The target is a C-type lectin domain-containing protein from Percomorphaceae.

Target sequence: MGRTIIIIFLCTVVEGEIGKHSFISIKKTWLEAQSYCRLYYTDLSFVSSQSDQDMVVQAAGGKDPTGWIGLYRDPDNTTAWMWSGGGIITYQNWDSGEPNNFFGKESCVTIVFDGKWNDATETRSFPFYSAKVKLGLS

Starting minibinder: QSPALRAALEAVLAGDAPPEPVEKNGESPEDYDFKEAFRRVRPGGSREEADEVVAHAAAVLGDPDVSEEDKRQLRQYIRDFLDEQ

Backbone model:
């Protein structure tokens, strides 16, 4: 009884750590957004699970969730994706037909209107998502 | 209007582009964010948003400085959009 209650209680306490995201409504290019996040927070958001994806979309507060996340195309392998804070992609939520590298100029990733992912031209300016914790915290 | 948007995009694909100029702000026609614009006009988009997409598509497809590869990609994107509707 005591161990089971403690384990359940600890699990319920810990569930709030993962996927904490802030939506920053200032529009910046991907690189500017990355720099902003590294200066004031930790880094651009990473998304490692469906639960994390749901939290990212919720961070926009029911408004248009369009904004940068920390995913970028590996410049040495154009089919590979990497997180700004380190690590490779493990969870994916691409919009239909994405990524398509439209006009050959799409190297970074936004959340789009329906919460799905789109590869986008990194020099466009969007709102962005900042992670409140570093990748690898447990 | 969904039927009006379909007819306008079909006209653009056929080379019957509308004559209205696209406002130029020092950027190439390819700088317009077509993917975002097409997402905005999917169910419930405004007429103004639809007219803007059509005008920019016509501008790209009619611009001799835009590569044929980019024009082919845009035409295919438009066809895929129309097939989804």
């Amino acid at each position: 009884m005591g161990r089971t209650i403690i384990i359940i209680f600890l699990c319920t306490v810990v569930e709030g750590e993962i996927g904490k995201h802030s939506f920053i409504s200032i529009k910046k290019t991907w690189l500017e957004a990355q720099s902003y996040c590294r200066l004031y927070y930790t880094d651009l958001s990473f998304v490692s699970s469906q639960s994390d994806q749901d939290m990212v979309v919720q961070a926009a507060g029911g408004k248009d969730p369009t904004g940068w996340i920390g995913l970028y195309r590996d410049p040495d392998n154009t089919t590979a994706w990497m997180w700004s804070g380190g690590g490779i992609i493990t969870y994916q939520n691409w919009d239909s037909g994405e990524p398509n590298n439209f006009f050959g100029k799409e190297s970074c990733v936004t959340i789009v209107f329906d919460g799905k992912w789109n590869d986008a031209t990194e020099t466009r300016s969007f709102p962005f998502y900042s992670a409140k914790v570093k990748l690898g915290l447990s | 209007q969904s039927p009006a948007l379909r007819a306008a995009l079909e006209a653009v694909l056929a080379g019957d582009a509308p004559p209205e100029p696209v406002e130029k702000n020092g950027e190439s026609p390819e700088d317009y964010d077509f993917k975002e614009a097409f997402r905005r006009v999917r169910p419930g988009g405004s007429r103004e948003e639809a007219d803007e997409v059509v005008a920019h598509a016509a501008a790209v497809l009619g611009d001799p400085d835009v590569s044929e590869e980019d024009k082919r990609q845009l035409r295919q994107y438009i066809r895929d959009f129309l097939d989804e509707q």

All structures and binding changes here are computed predictions, not measurements.

## Mutant 1: D70->G/Q73->E

The D70->G/Q73->E mutant is predicted to bind much less tightly than the parent, meaning the best design so far. In the parent's fourth helix, D70 rests against target F103, while Q73 touches target F102 and hydrogen-bonds to the F103 backbone. Glycine removes a side chain, and glutamate cannot donate a hydrogen bond as glutamine can. Either could matter, but the mutant has no reliable pose to inspect.

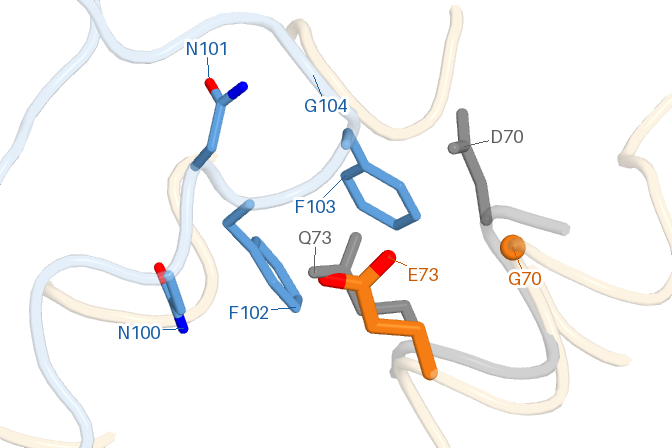
D70->G/Q73->E near target N100, F102 and F103, with old side chains gray, new ones orange and target residues blue. Here and below, any dashes link polar atoms that lie close in one sampled model; some don't hold up in repeat predictions, and the text doesn't count them.

## Mutant 2: Y77->W

With Y77->W, the binder is expected to engage the target far less readily. Binder Y77, also in helix 4, lies against target F102, and the tryptophan version cannot be placed with confidence. Both residues are aromatic, so the inference is that this spot depends on ring shape or on the tyrosine hydroxyl.

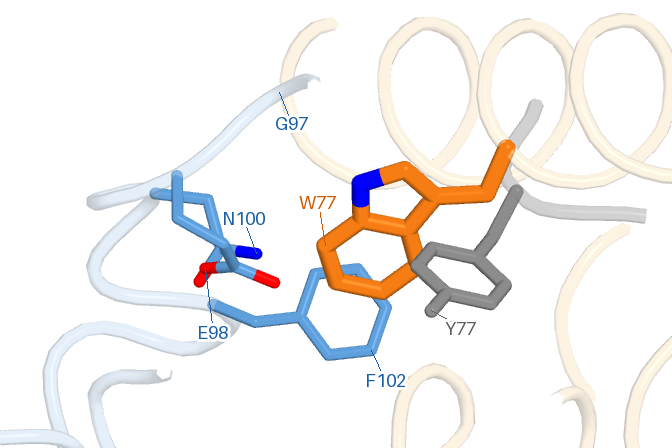
Y77->W beside target E98, N100 and F102.

## Mutant 3: E30->L/L74->N

Predicted affinity for E30->L/L74->N is badly compromised, and no dependable pose emerges. Binder E30, in a loop, and L74, in helix 4, both touch target F103 in the parent. Putting a polar amide in place of leucine beside that ring plausibly costs hydrophobic contact, though the loop mutation may contribute too.

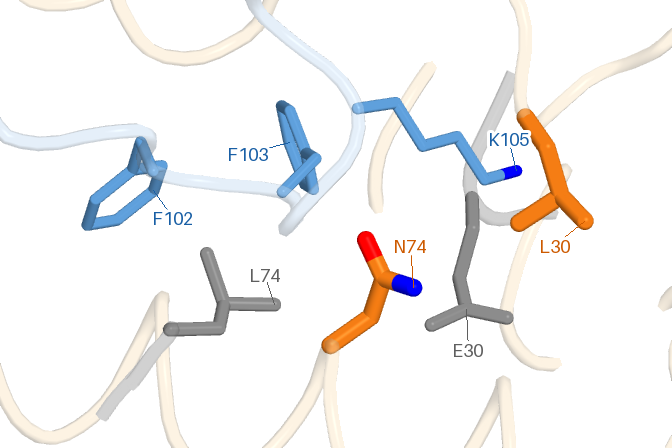
E30->L/L74->N with target F102, F103 and K105.

## Mutant 4: D33->Q

The D33->Q mutant is predicted to bind far less avidly than the parent. Binder loop residue D33 lies against target R124 and forms a salt bridge with it. Glutamine is longer and neutral, and the complex becomes uncertain, which suggests that the short, charged side chain helps anchor the loop.

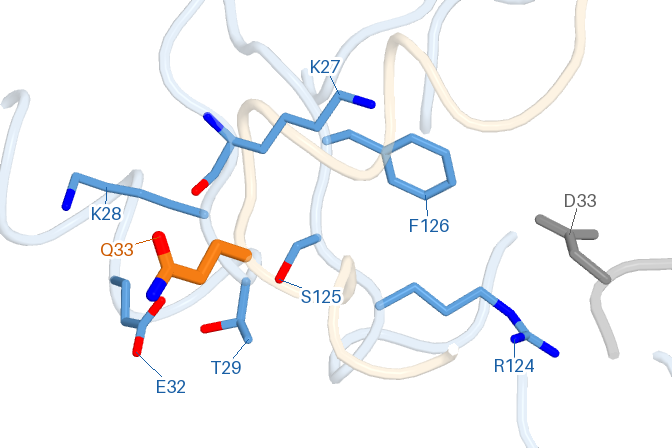
D33->Q, overlaid on the parent's pose, near target R124, S125 and F126.

## Mutant 5: R40->M/D70->E

R40->M/D70->E gives much weaker predicted binding, with no trustworthy placement on the target. Methionine cannot keep the salt bridge from binder R40, in helix 2, to target D64. Glutamate at 70 keeps a negative charge beside target F103 and adds length. Their separate effects are unknown.

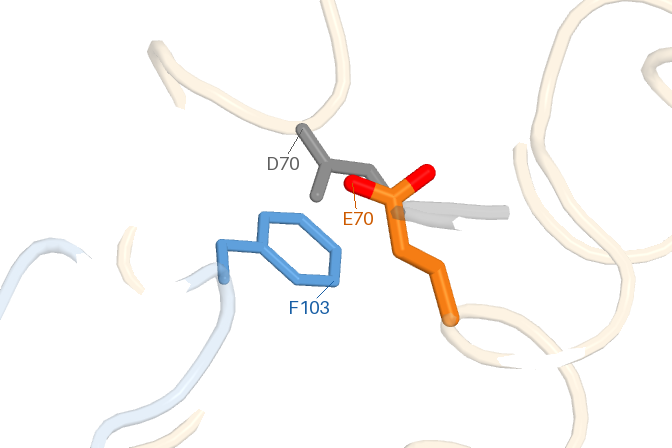
The D70->E mutation next to target F103.

## Mutant 6: L74->P/Y77->W

Carrying L74->P/Y77->W, the binder is modelled to bind far less readily and has no settled pose. The parent's L74 and Y77 cover target F103 and F102, respectively. Proline tends to disrupt a helix, but Y77->W already caused a large drop alone, so the proline's share cannot be judged.

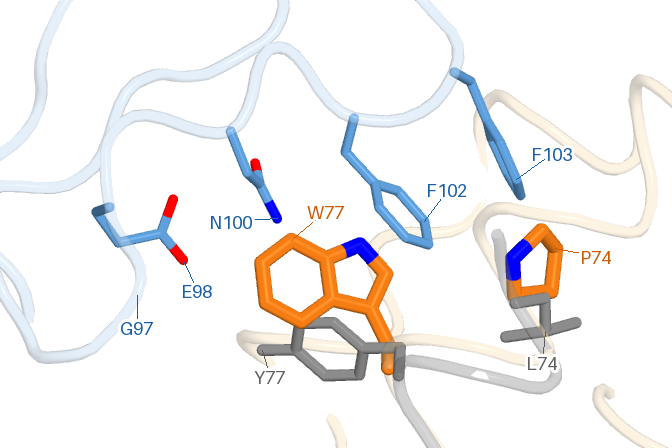
L74->P/Y77->W, overlaid on the parent's pose, around target F102 and F103.

## Mutant 7: E30->D/L74->F

For E30->D/L74->F, computed affinity falls sharply. Both binder positions originally contact target F103; one now gets shorter and the other bulkier. Phenylalanine might seem a natural partner for that ring, but it may not fit leucine's space. With paired mutations and an unreliable pose, that remains a guess.

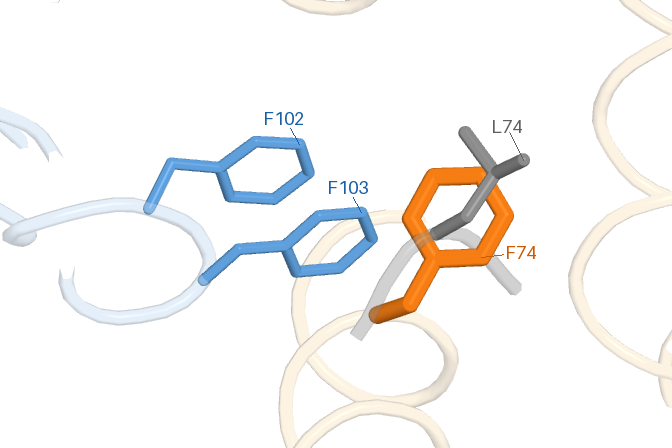
The L74->F mutation facing target F102 and F103.

## Mutant 8: E30->I/L74->R

The E30->I/L74->R mutant is expected to bind much less avidly, and its position on the target is unresolved. The same binder contacts with target F103 are altered, now by a branched hydrophobe and a long cation. Leucine may simply suit position 74, though none of its replacements is tested alone.

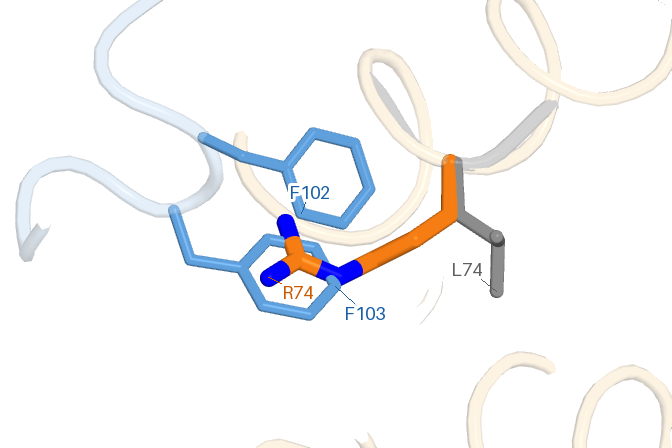
L74->R, overlaid on the parent's pose, by target F102 and F103.

## Mutant 9: K35->Y/D70->E

K35->Y/D70->E is predicted to bind far less tightly, without a credible pose. Binder K35, in helix 2, forms salt bridges with target E98, E106 and D119. It also hydrogen-bonds to target N100, N118 and the D119 backbone, and brushes F102. Tyrosine offers this acidic cluster no positive charge, making it the likelier culprit, although D70->E beside target F103 comes along too.

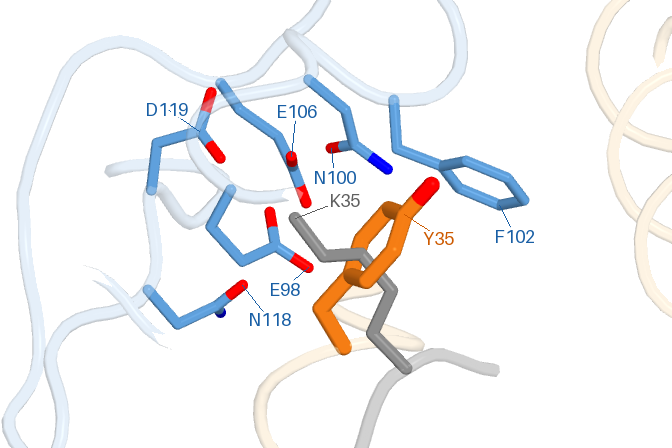
K35->Y, overlaid on the parent's pose, among target E98, N100, E106, N118 and D119.

## Mutant 10: D33->Y

With D33->Y, the binder is expected to bind much less readily, and the model cannot place it reliably. An aromatic ring can stack against arginine, but it cannot reproduce the salt bridge from binder D33 to target R124. Glutamine and tyrosine both lack the charge, which points to that ion pair as important.

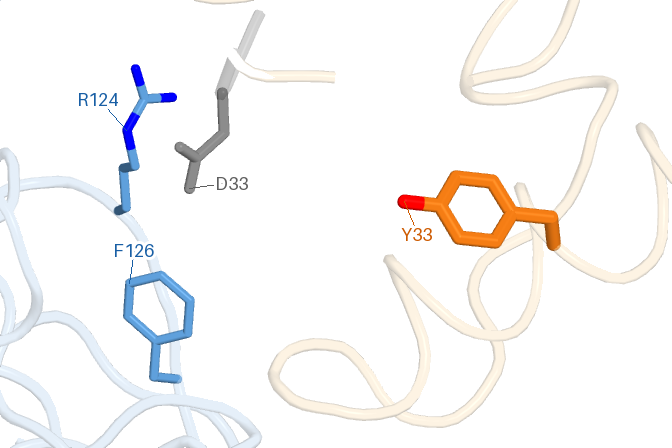
D33->Y, overlaid on the parent's pose, near target R124 and F126.

## Mutant 11: P43->R

Predicted affinity for P43->R is improved, and this mutant becomes the parent. Binder P43, in helix 2, has no consistent contact with the target, whereas arginine reaches target F113. A long, positively charged side chain suits an aromatic face, so the added contact probably helps. Removing proline might also ease the local backbone.

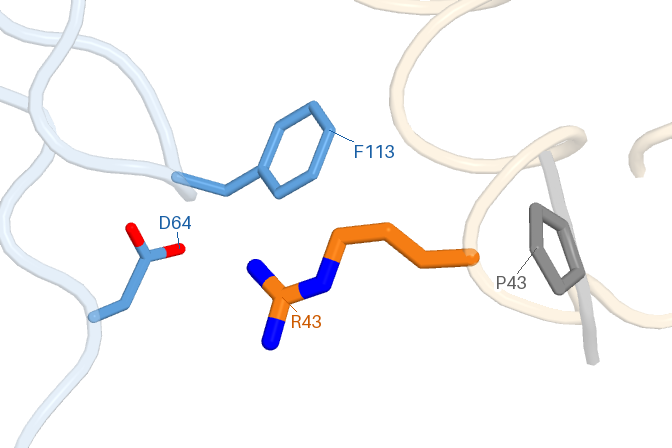
P43->R near target D64 and F113, with the old binder overlaid on the new pose.

## Mutant 12: D31->W/R42->M

The D31->W/R42->M mutant is modelled to bind far less avidly than the new parent, and its pose is uncertain. Binder loop residue D31 hydrogen-bonds to target R124 through the backbone, while R42 in helix 2 only grazes target D95. Tryptophan could crowd or reshape the loop, but the loss cannot be assigned to either mutation.

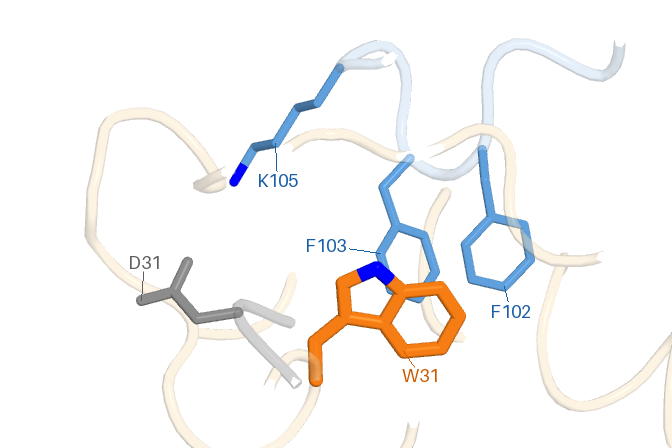
D31->W, overlaid on the parent's pose, near target F102, F103 and K105.

## Mutant 13: R43->K/Q73->M

R43->K/Q73->M is predicted to bind less tightly than the parent. Lysine keeps the contact with target F113. Methionine still touches target F102, but loses the hydrogen bonds that binder Q73 makes to the backbone of target N100 and F103, a plausible cause of the drop. Binder E30 also leaves target F103, gaining a salt bridge to target K105 and a backbone hydrogen bond to R124.

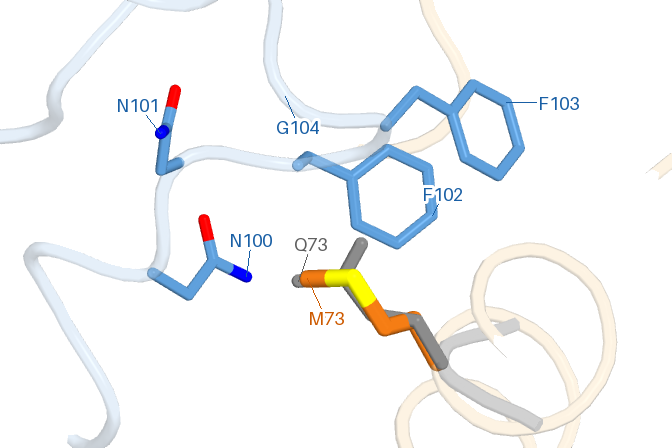
The Q73->M mutation beside target N100, F102 and F103.

## Mutant 14: L61->M/D70->N

With L61->M/D70->N, the binder is expected to bind more readily, and both mutations are carried forward. Binder position 61, in helix 3, makes no lasting target contact as either residue. Position 70 touches target F103 before and after, so the contacts alone don't explain the gain. A neutral amide may be more comfortable than a carboxylate against that ring, though this pair cannot establish it.

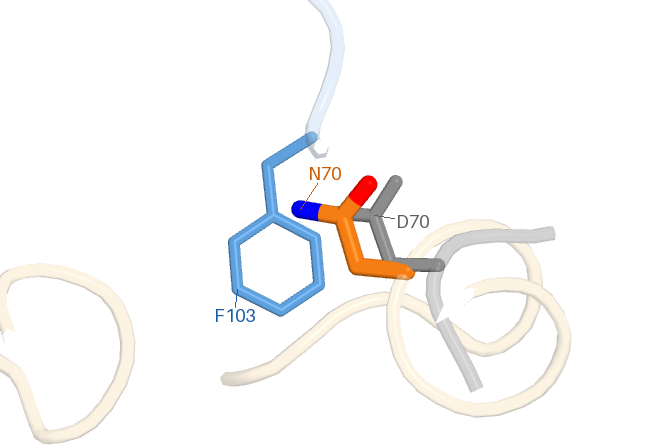
The D70->N mutation against target F103.

## Mutant 15: E30->D/Q73->S

Computed affinity for E30->D/Q73->S is heavily compromised. Binder D30 still touches target F103 and adds a backbone hydrogen bond to target K105. Serine at 73 touches F103 too, but gives up glutamine's contact with F102 and its hydrogen bonds to the N100 and F103 backbone. Glutamine's reach and donor amide seem valuable, although every substitution there comes with a second mutation.

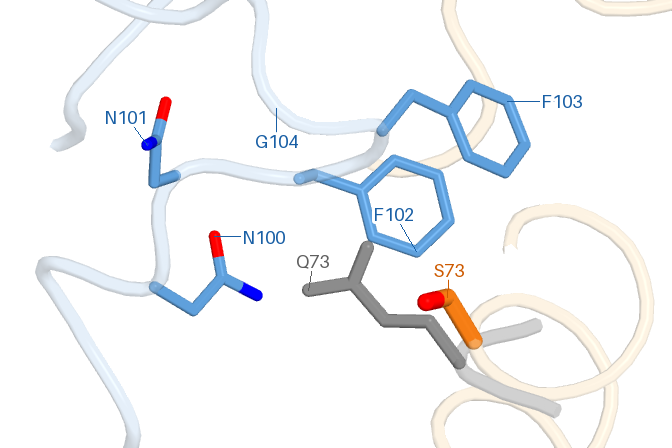
The Q73->S mutation near target N100, F102 and F103.

## Mutant 16: E36->L/H56->W

The E36->L/H56->W mutant is predicted to bind more avidly, and it takes over as parent. Binder E36, in helix 2, has no stable contact in the previous parent, while leucine settles against target F126. That hydrophobic pairing is the visible gain. Position 56, in helix 3, makes no regular target contact either way, but an indirect contribution from tryptophan remains possible.

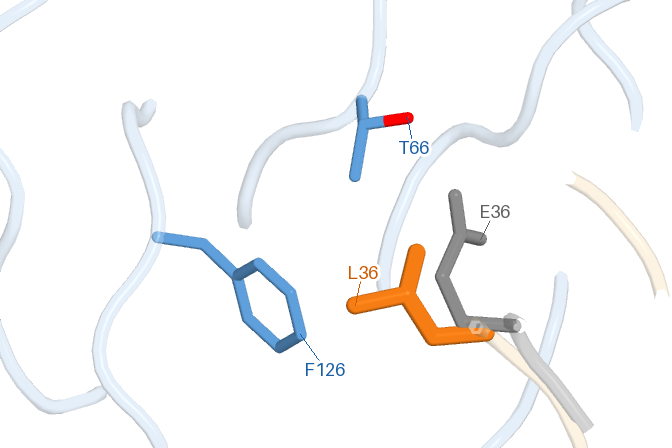
The E36->L mutation with target T66 and F126.

## Mutant 17: R43->K

R43->K is predicted to bind about as tightly as the parent, which keeps its arginine. Both side chains lie against target F113, so either long cation seems adequate. This also suggests that Q73->M drove the loss in mutant 13, although the parent has changed since then.

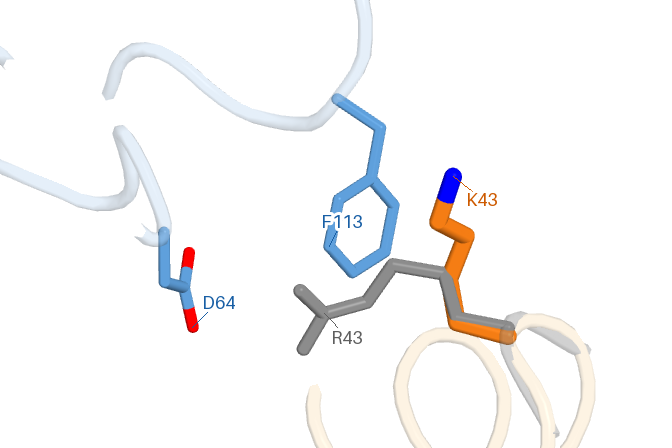
R43->K near target D64 and F113.

## Mutant 18: N70->D

With the reversion N70->D, the binder is expected to bind far less readily, so asparagine stays. Aspartate still touches target F103, but binder E30 and F34 lose contact with that ring, and binder D31 loses a salt bridge to target K105. The two side chains are nearly the same size, so the negative charge probably unsettles this patch. That supports D70->N as a contributor in mutant 14.

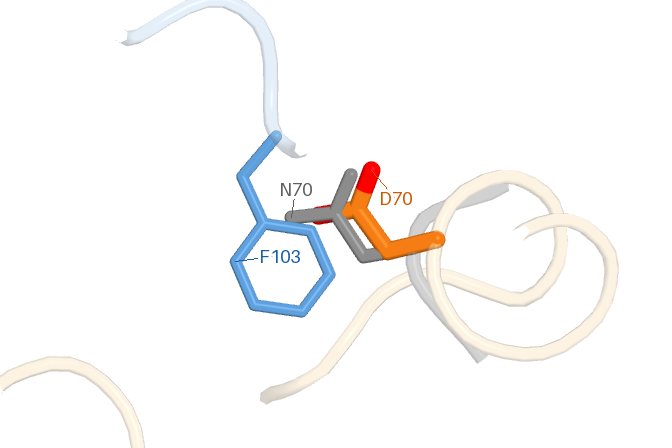
N70->D beside target F103.

## The final design

The best design is mutant 16, which carries E36->L/P43->R/H56->W/L61->M/D70->N. It has a confidently modelled interface and is predicted to bind much better than the starting binder.

Final sequence: QSPALRAALEAVLAGDAPPEPVEKNGESPEDYDFKLAFRRVRRGGSREEADEVVAWAAAVMGDPDVSEENKRQLRQYIRDFLDEQ

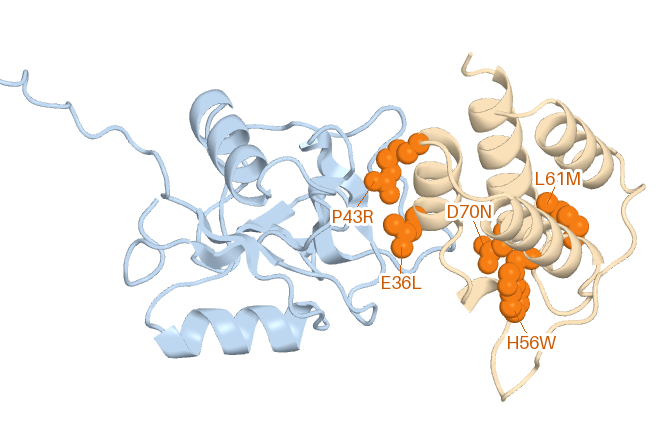
The final complex, with the target pale blue, the binder pale orange and side chains that differ from the start shown as orange spheres.

## What this target wants

The predictions favor close-fitting cover for target F102 and F103, supplied by binder F34, L74 and Y77, with E30 and N70 alongside. Position 70 does better as a neutral amide than as aspartate. Glutamine appears to suit position 73 because it can hydrogen-bond to the backbone of that same target loop.

The modelled interface also matches charges. Binder K35 sits among target E98, E106 and D119, while R39, never mutated, pairs with target D95 and E98 and touches V112 and N118. In the binder loop, acidic D33 and D31 meet target R124 and K105, respectively. Further contacts come from hydrophobic L36 on target F126 and from arginine or lysine at 43 on F113. Binder W56 and M61 have no demonstrated role of their own.

The clearest things to avoid, each predicted to be very costly alone, are glutamine or tyrosine at 33, tryptophan at 77 and a return to aspartate at 70. Replacing E30, D31, K35, Q73 or L74 also looks risky, though that evidence comes only from paired mutations.